Side-chain changes in a minibinder against a glyoxalase-family protein

A phenylalanine on one strand of the target lies among side chains from three helices of an 89-residue minibinder. The target is a glyoxalase/fosfomycin resistance/dioxygenase domain-containing protein from Gammaproteobacteria. Binding has not been measured, and every structure and effect described here is computed.

Target sequence: MENLNTVEIKSFVPAKDFELSKRFYQTMGFEMSSEFDGIAYFKSGFCSFLLQDFYEPDHSNNFMMHLLVEDAQSWYTHVLKLNLDTEFGIKITELIEQPWGMLEFCLTDPSGVLWRIGENQ

Starting binder sequence: GRPKSAAEKLVEKEQKKVPKEDGLTEEDLQRLVALLERLALDDDADKKEIAKEIRAIAAKYPEKWKREILKLLDFFQAVAMARQYRKNQ

Structure prediction before any mutation:
């Protein structure tokens, strides 16, 4: 019998400026639990991703991350208090309840990675 | 004393998460650090053999600490993969 069980999916989030991106994600509230040789492991609860000191336009165009959270209003309020838009020169959208029932907002990271952060209603 | 390497700091961080009686011996700690550094940075090393040696160290320890050592192996393998990919660009 074949064993098709999986263990983990890893994303390698690109960074144009690795030090700036590290500060960005730490400021957002992710824990950087490990870093070595241009790779940083970020987590929040059961969610994780790798940040890499590598930016290839062909791999990075249209890069999107979706973070499902328990309380989107709290995340939105938190993010706005951090002045990420002025501190890191990024864009943050309004918190909107979508027609399909997700309360969400979006932001870009310093390298142009799109994050959709939302809560199922 | 002399500065600790990034790999040494990571191993010591994980060791603090377990009871002292279950922690790595000094010999295994030093060997694990060396193996992780070679895995990540030595492009000519036999990475399969290094991973096998790390798993052998992990197998000597209780399940909770074994799991943490295997997480370190996984992370350093990801570092090695990313390093190789950057070299090929």
């Amino acid at each position: 019998m074949e064993n098709l069980n999986t263990v983990e999916i890893k994303s390698f989030v690109p960074a144009k400026d690795f030090e700036l991106s590290k500060r960005f994600y730490q400021t957002m509230g992710f824990e950087m639990s490990s870093e070595f040789d241009g790779i940083a492991y970020f987590k929040s609860g059961f969610c994780s991703f790798l940040l890499q000191d590598f930016y290839e336009p062909d791999h990075s165009n249209n890069f999107m991350m979706h973070l499902l959270v328990e309380d989107a209003q709290s995340w939105y309020t938190h993010v706005l208090k951090l002045n990420l838009d002025t501190e890191f020169g990024i864009k943050i959208t309004e918190l909107i309840e979508q027609p399909w029932g997700m309360l969400e907002f979006c932001l870009t990271d310093p390298s142009g990675v799109l994050w959709r952060i939302g809560e199922n209603q | 004393g002399r500065p600790k390497s990034a790999a040494e700091k990571l191993v010591e961080k994980e060791q603090k998460k377990v009871p002292k009686e279950d922690g790595l011996t000094e010999e295994d700690l030093q060997r694990l650090v060396a193996l992780l550094e070679r895995l990540a940075l030595d492009d000519d090393a036999d990475k399969k053999e290094i991973a096998k040696e790390i798993r052998a160290i992990a197998a000597k320890y209780p399940e909770k600490w074994k799991r943490e050592i295997l997480k370190l192996l996984d992370f350093f393998q990801a570092v090695a993969m990313a390093r190789q990919y950057r070299k090929n660009q």

That phenylalanine, target F36, is surrounded by binder A6 and A7 of helix 1, A40 and L41 of helix 2, and F75, F76 and V79 of helix 4. Helix 4 also crosses the neighbouring strands and brings the binder's tail to target F54 and H59. Each variant carries binder mutations made in the current lead, meaning the best design so far, and is compared with it.

1. When K13R and F75Y are modelled in the starting design, the complex is greatly destabilized. Originally, K13 in helix 1 hydrogen-bonds to the backbone of target S33, while F75 sits against target S34, E35, F36, I39, Y41 and L50. The variant has no reliable placement on the target. An added hydroxyl may fit poorly in the enclosed space around F75, although the arginine could also be responsible.

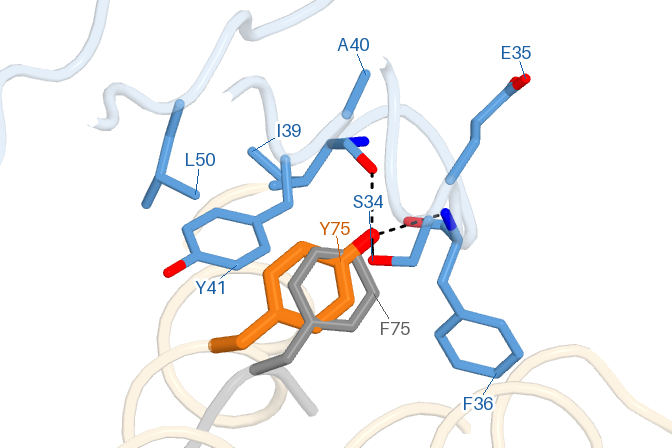
F75Y beside target F36, I39, Y41 and L50, with the old side chain gray, the new one orange and target residues blue. Each close-up shows one of several predicted models, with close polar atoms joined by dashes; the text follows the consensus of the predictions, so the two can differ.

2. When R86Q and Q89V are applied, contact with the target should strengthen. In helix 4, position 86 trades a salt bridge and backbone hydrogen bond with target D37 for a hydrogen bond to target Q52, still resting on F54. The terminal valine keeps glutamine's contact with target F54 and adds E56 and H59, while binder V79 loses target D37. Broader nonpolar packing at the tail may outweigh these losses. Both mutations enter the current lead.

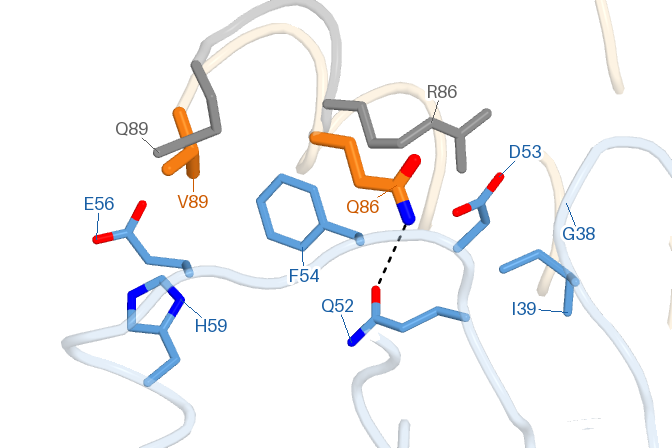
R86Q and Q89V with target Q52, F54, E56 and H59.

3. The pair L10Y and F76Y likely disfavors complex formation. L10 in helix 1 lies against target S34, whereas tyrosine only grazes S33. Position 76 stays on target F36, which binder E37 now also reaches, but binder K13 loses its backbone hydrogen bond. The bulkier residue at 10 may displace helix 1, though the hydroxyl at 76 could contribute. Neither mutation is kept.

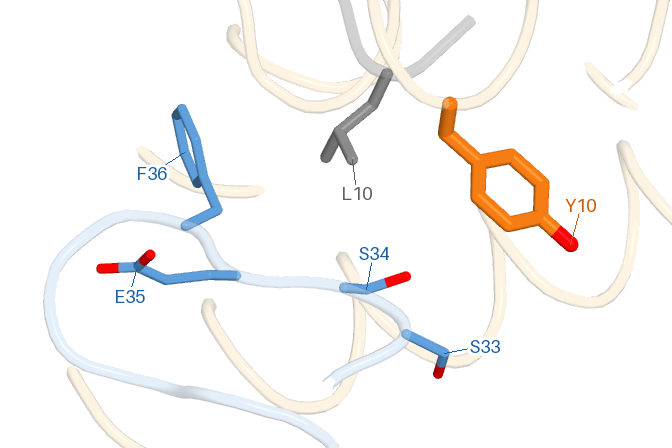
L10Y alongside target S33, S34, E35 and F36.

4. Predicted affinity for the A78R and Q86V variant goes down sharply. In helix 4 of the current lead, A78 touches target K10, and Q86 hydrogen-bonds to target Q52. No dependable complex emerges, so any explanation is inferred: arginine would bring bulk and positive charge next to a lysine, and valine's side chain cannot form the hydrogen bond.

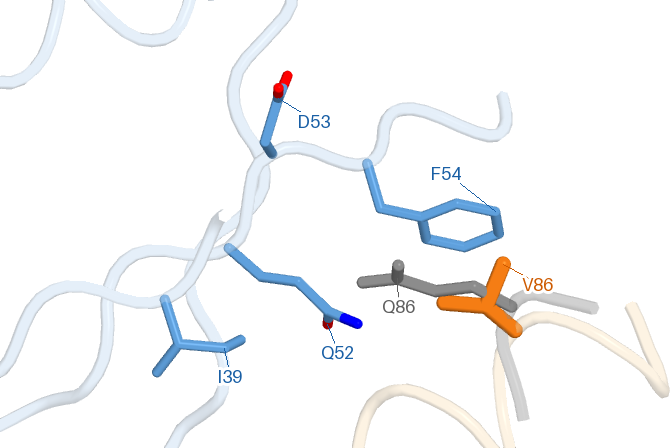
Q86V near target I39, Q52, D53 and F54.

5. With L41N and V89M, affinity for the target will probably decrease greatly. L41 in helix 2 covers target F36 and D37, and V89 meets target F54, E56 and H59. The mutant's position on the target is uncertain. Polar asparagine seems a poor replacement for leucine beside an aromatic ring, but its effect cannot be separated from that of the longer methionine.

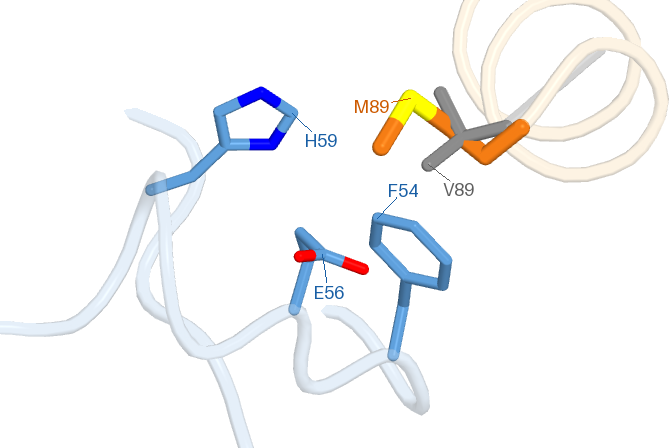
V89M with target F54, E56 and H59.

6. When A6I and F76W are modelled, the complex is severely destabilized. Both original residues touch target F36, from helices 1 and 4 respectively, and the variant finds no convincing binding arrangement. The replacements are hydrophobic but larger, which suggests that the space around this ring cannot take both enlargements together.

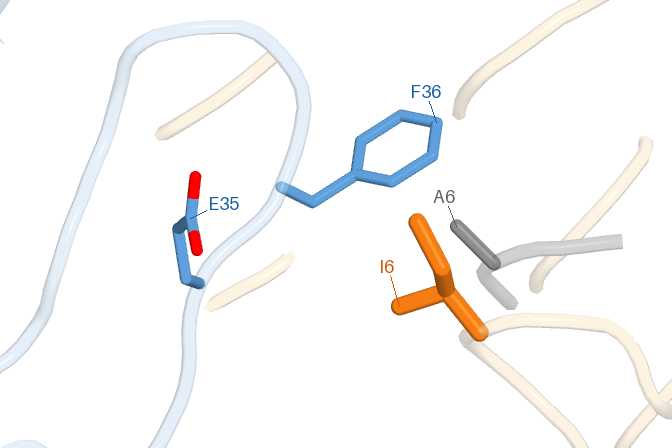
A6I next to target E35 and F36.

7. When F75P and V89Q are applied, contact with the target should weaken drastically. No trustworthy interface remains to inspect. Proline removes the ring that spans target F36, I39, Y41 and L50, and its missing backbone NH may disrupt helix 4. Glutamine at 89 was compatible with a defined complex in the starting design, so proline is the likelier cause.

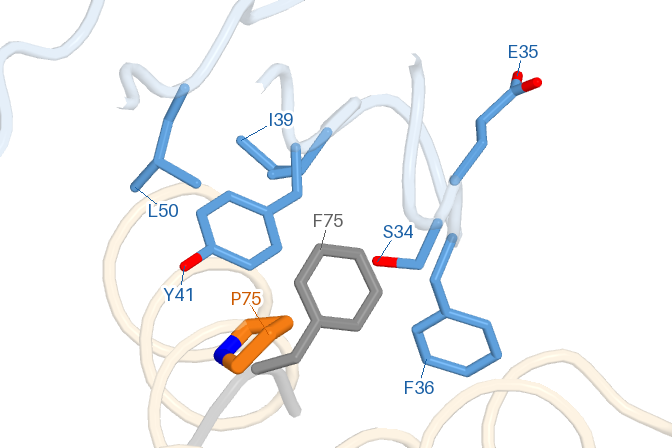
F75P among target F36, I39, Y41 and L50.

8. Combining A6N with V79L likely disfavors complex formation strongly. A6 offers target F36 a methyl group, while V79 fits against target F36 and I39. Where the new side chains would lie is unresolved. Asparagine adds size and polarity beside the ring, and leucine reaches farther than valine, so either could spoil a close fit.

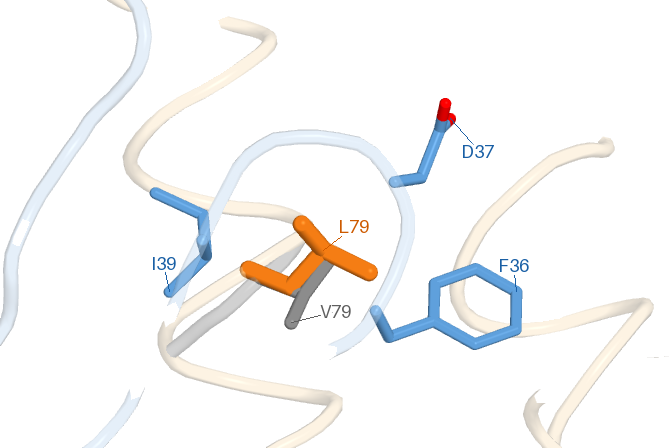
V79L beside target F36, D37 and I39.

9. Predicted affinity for the D43E and V79L variant falls steeply. Binder D43 is a loop residue with no persistent target contact, and glutamate preserves its charge. Again the binder cannot be placed reliably. V79L is common to this variant and the previous one, suggesting that leucine has an unsuitable shape for the space by target F36 and I39, although it is never tested alone.

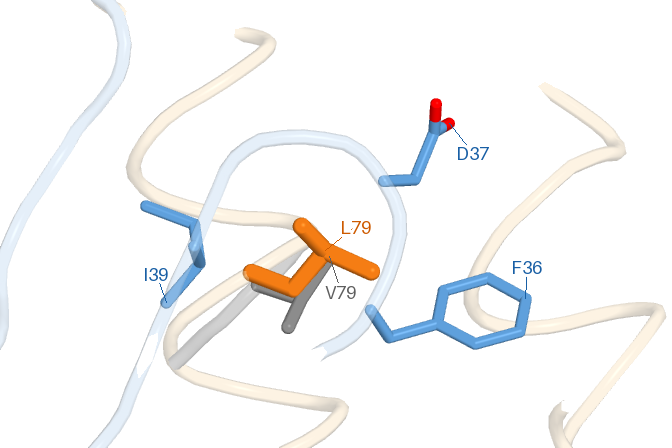
V79L with target F36, D37 and I39 around it.

10. In the event of R83Y and Q86L, affinity will probably decrease by a wide margin. In the current lead these helix 4 residues make a salt bridge to target D37 and a hydrogen bond to target Q52, respectively. The variant yields no well-defined complex. Tyrosine lacks the charge and leucine the amide, so these polar target groups may be left without suitable partners.

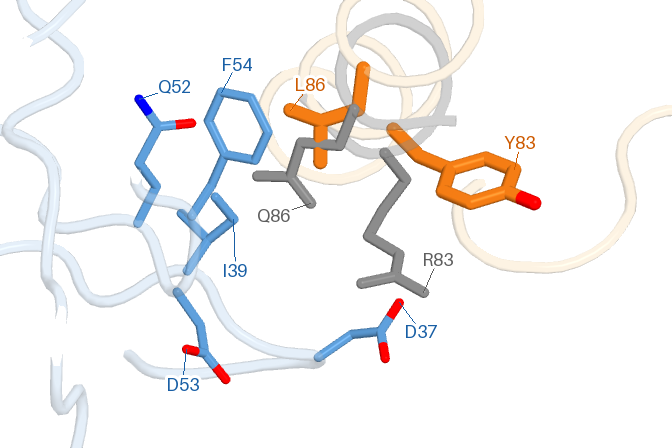
R83Y and Q86L near target D37, Q52 and F54.

11. When W65M and A78S are modelled, the complex is stabilized. Both lie in helix 4, where position 65 makes no lasting target contact before or after. A78 rests on target K10, whereas serine only brushes K10, F12 and L50. A small polar residue appears acceptable here, but the contacts do not explain the gain. Both mutations join the current lead.

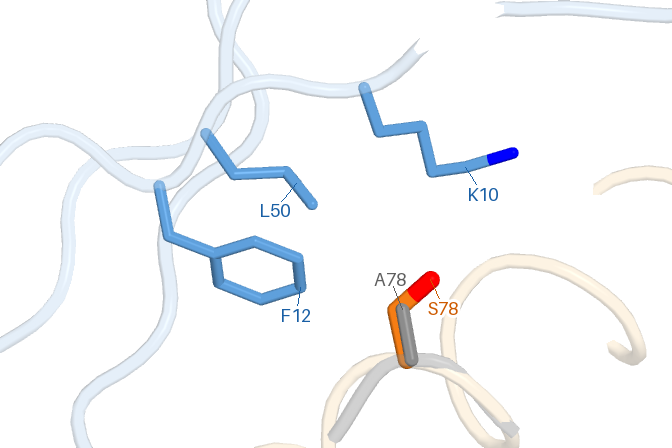
A78S with target K10, F12 and L50.

12. When A7G and V79T are applied, contact with the target should weaken greatly. Glycine in helix 1 nearly loses alanine's contact with target F36, though binder E37 gains one. Threonine still meets target F36 and I39, but carries a hydroxyl in place of one of valine's methyl groups. Polarity against these nonpolar residues may be costly even when shape is preserved, and glycine may also loosen its helix.

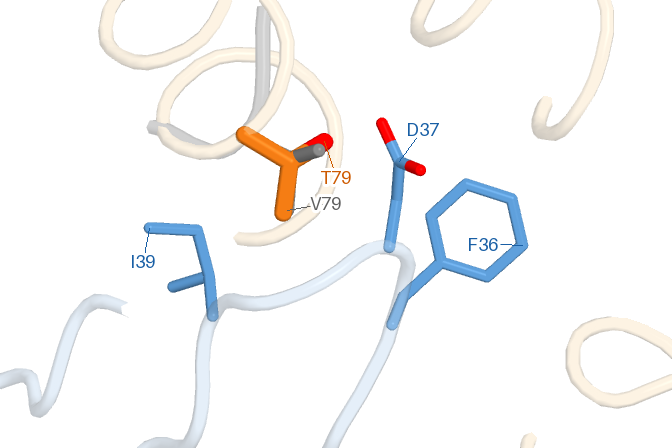
V79T beside target F36, D37 and I39.

13. Y85F together with Q86E likely disfavors complex formation. Near the end of helix 4, phenylalanine keeps tyrosine's packing against target F54 and H59 but loses the hydrogen bond to H59. Glutamate retains glutamine's contacts with target Q52 and F54. Meanwhile binder A82 gains target Q52, and binder V89 loses target E56. The missing hydroxyl, or a new negative charge facing an acidic stretch of the target, could account for the decline.

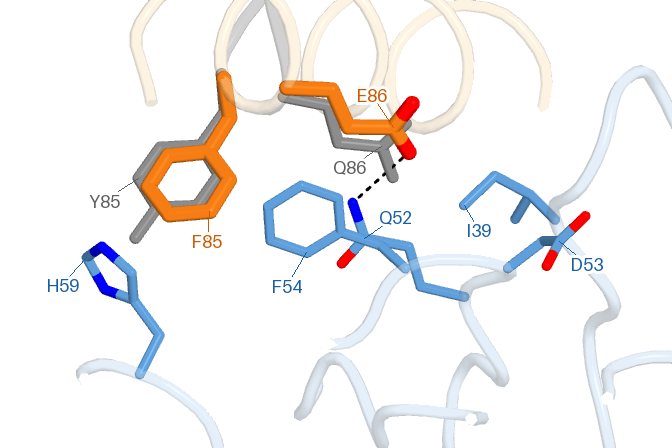
Y85F and Q86E with target Q52, D53, F54 and H59.

14. Predicted affinity for the F75L and V89F variant goes far down. Of the broad target patch beneath F75, leucine reaches only F36, whereas F89 keeps valine's partners. In helix 1, A6, L10 and K13 all lose their target contacts. New contacts from binder D74 to target Y41 and binder V79 to target D37 do not compensate. The ring at 75 may therefore help seat the whole binder, although a contribution from F89 is not excluded.

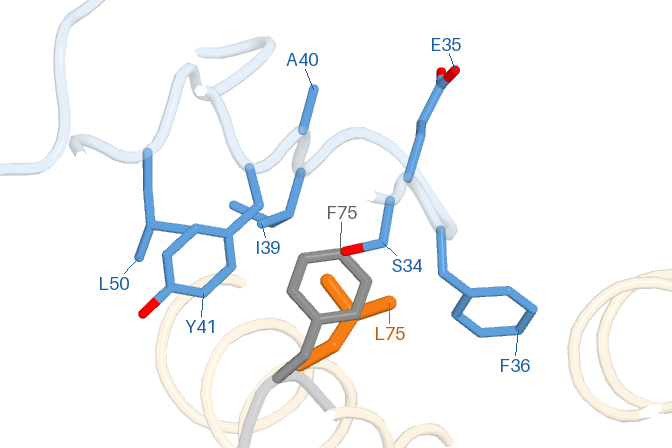
F75L among target S34, F36, I39, Y41 and L50.

15. With E14F, K20P and V33A, affinity for the target will probably increase. E14 in helix 1 only skims target S33 and S34, while phenylalanine settles against S34; binder A7 loses target F36. Binder positions 20, in a loop, and 33, in helix 2, have no consistent target contact in either form. The new packing may help, as may a loop stiffened by proline, but no single mutation can be credited. All three pass into the current lead.

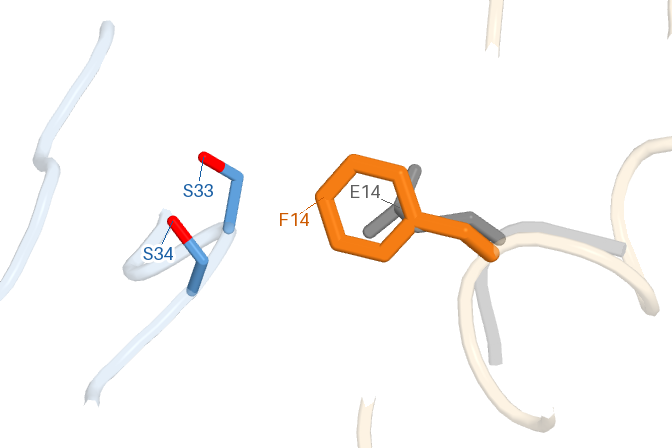
E14F next to target S33 and S34.

16. When G23S and M81I are modelled, the complex becomes more stable. Loop position 23 stays out of regular contact with the target. In helix 4, isoleucine gives up methionine's contact with target F12, and binder S78 now lies more firmly against that ring. A small adjustment of the helix or a less flexible loop is possible, but the contacts alone do not account for the improvement. Both mutations are carried forward.

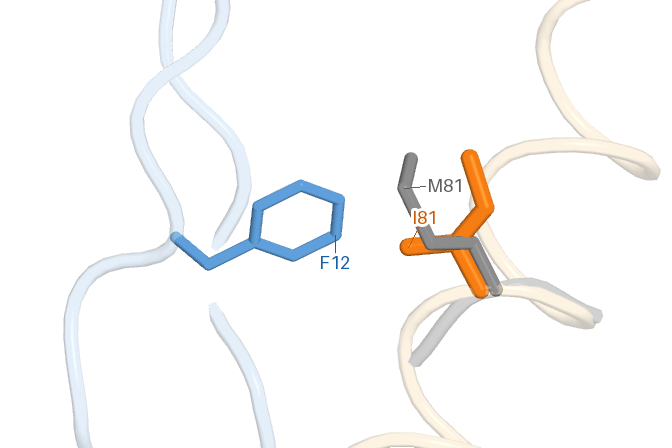
M81I and target F12.

17. When V79E and R83E are applied, contact with the target should weaken severely. In the current lead, V79 lies against target F36 and I39, and R83 only lightly touches target D37. The variant has no credible bound arrangement. Glutamate at 79 would presumably bury a charge in a hydrophobic patch, and both new carboxylates could repel target D37. The current lead stands.

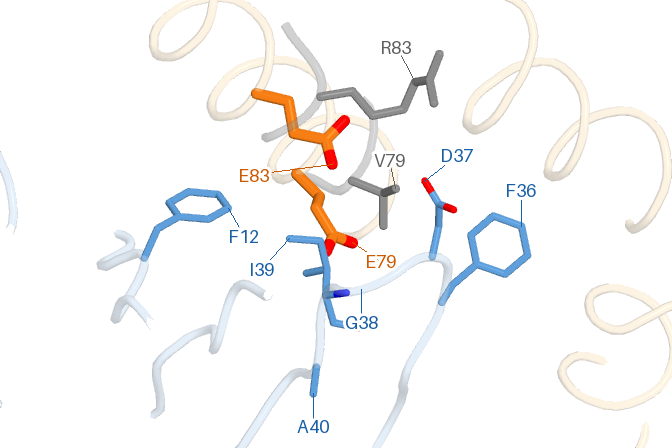
V79E and R83E, laid onto the earlier design's pose, with target F36, D37 and I39.

The best design overall is variant 16, which is predicted to bind far better than the starting design. It carries E14F, K20P, G23S, V33A, W65M, A78S, M81I, R86Q and Q89V, and its interface is modelled with confidence.

Final binder sequence: GRPKSAAEKLVEKFQKKVPPEDSLTEEDLQRLAALLERLALDDDADKKEIAKEIRAIAAKYPEKMKREILKLLDFFQSVAIARQYQKNV

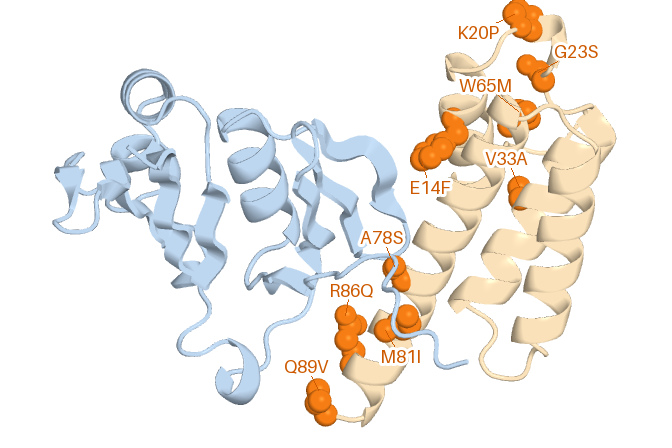
The whole final complex, with the target pale blue, the binder pale orange and side chains that differ from the start as orange spheres.

The predictions favor a binder that encloses target F36 in closely fitted, nonpolar side chains: alanine at 6 and 40, leucine at 41, phenylalanine at 75 and 76, and valine at 79. Binder F75 spreads across the adjoining strands, and V79 also covers target I39. Every variant that alters either fares far worse, though always with a second mutation present.

Around this core, the favored binder lays L10 and F14 against target S34, with K13 hydrogen-bonding to the backbone of target M32 and S33. Small residues at binder 78 and 82 meet target F12, and binder D74 pairs with target K10. Toward the tail, the predictions prefer a mixture of hydrogen bonding and packing, with Y85 bonded to target H59, neutral Q86 bonded to target Q52, and compact V89 against target F54 and H59.

Because the mutations come in groups, the cautions are inferences. The predictions argue against adding bulk or polarity around target F36, shrinking the ring or introducing proline at binder 75, placing a large cation beside target K10, adding negative charge near target D37, and removing the polar partners of target Q52 and H59.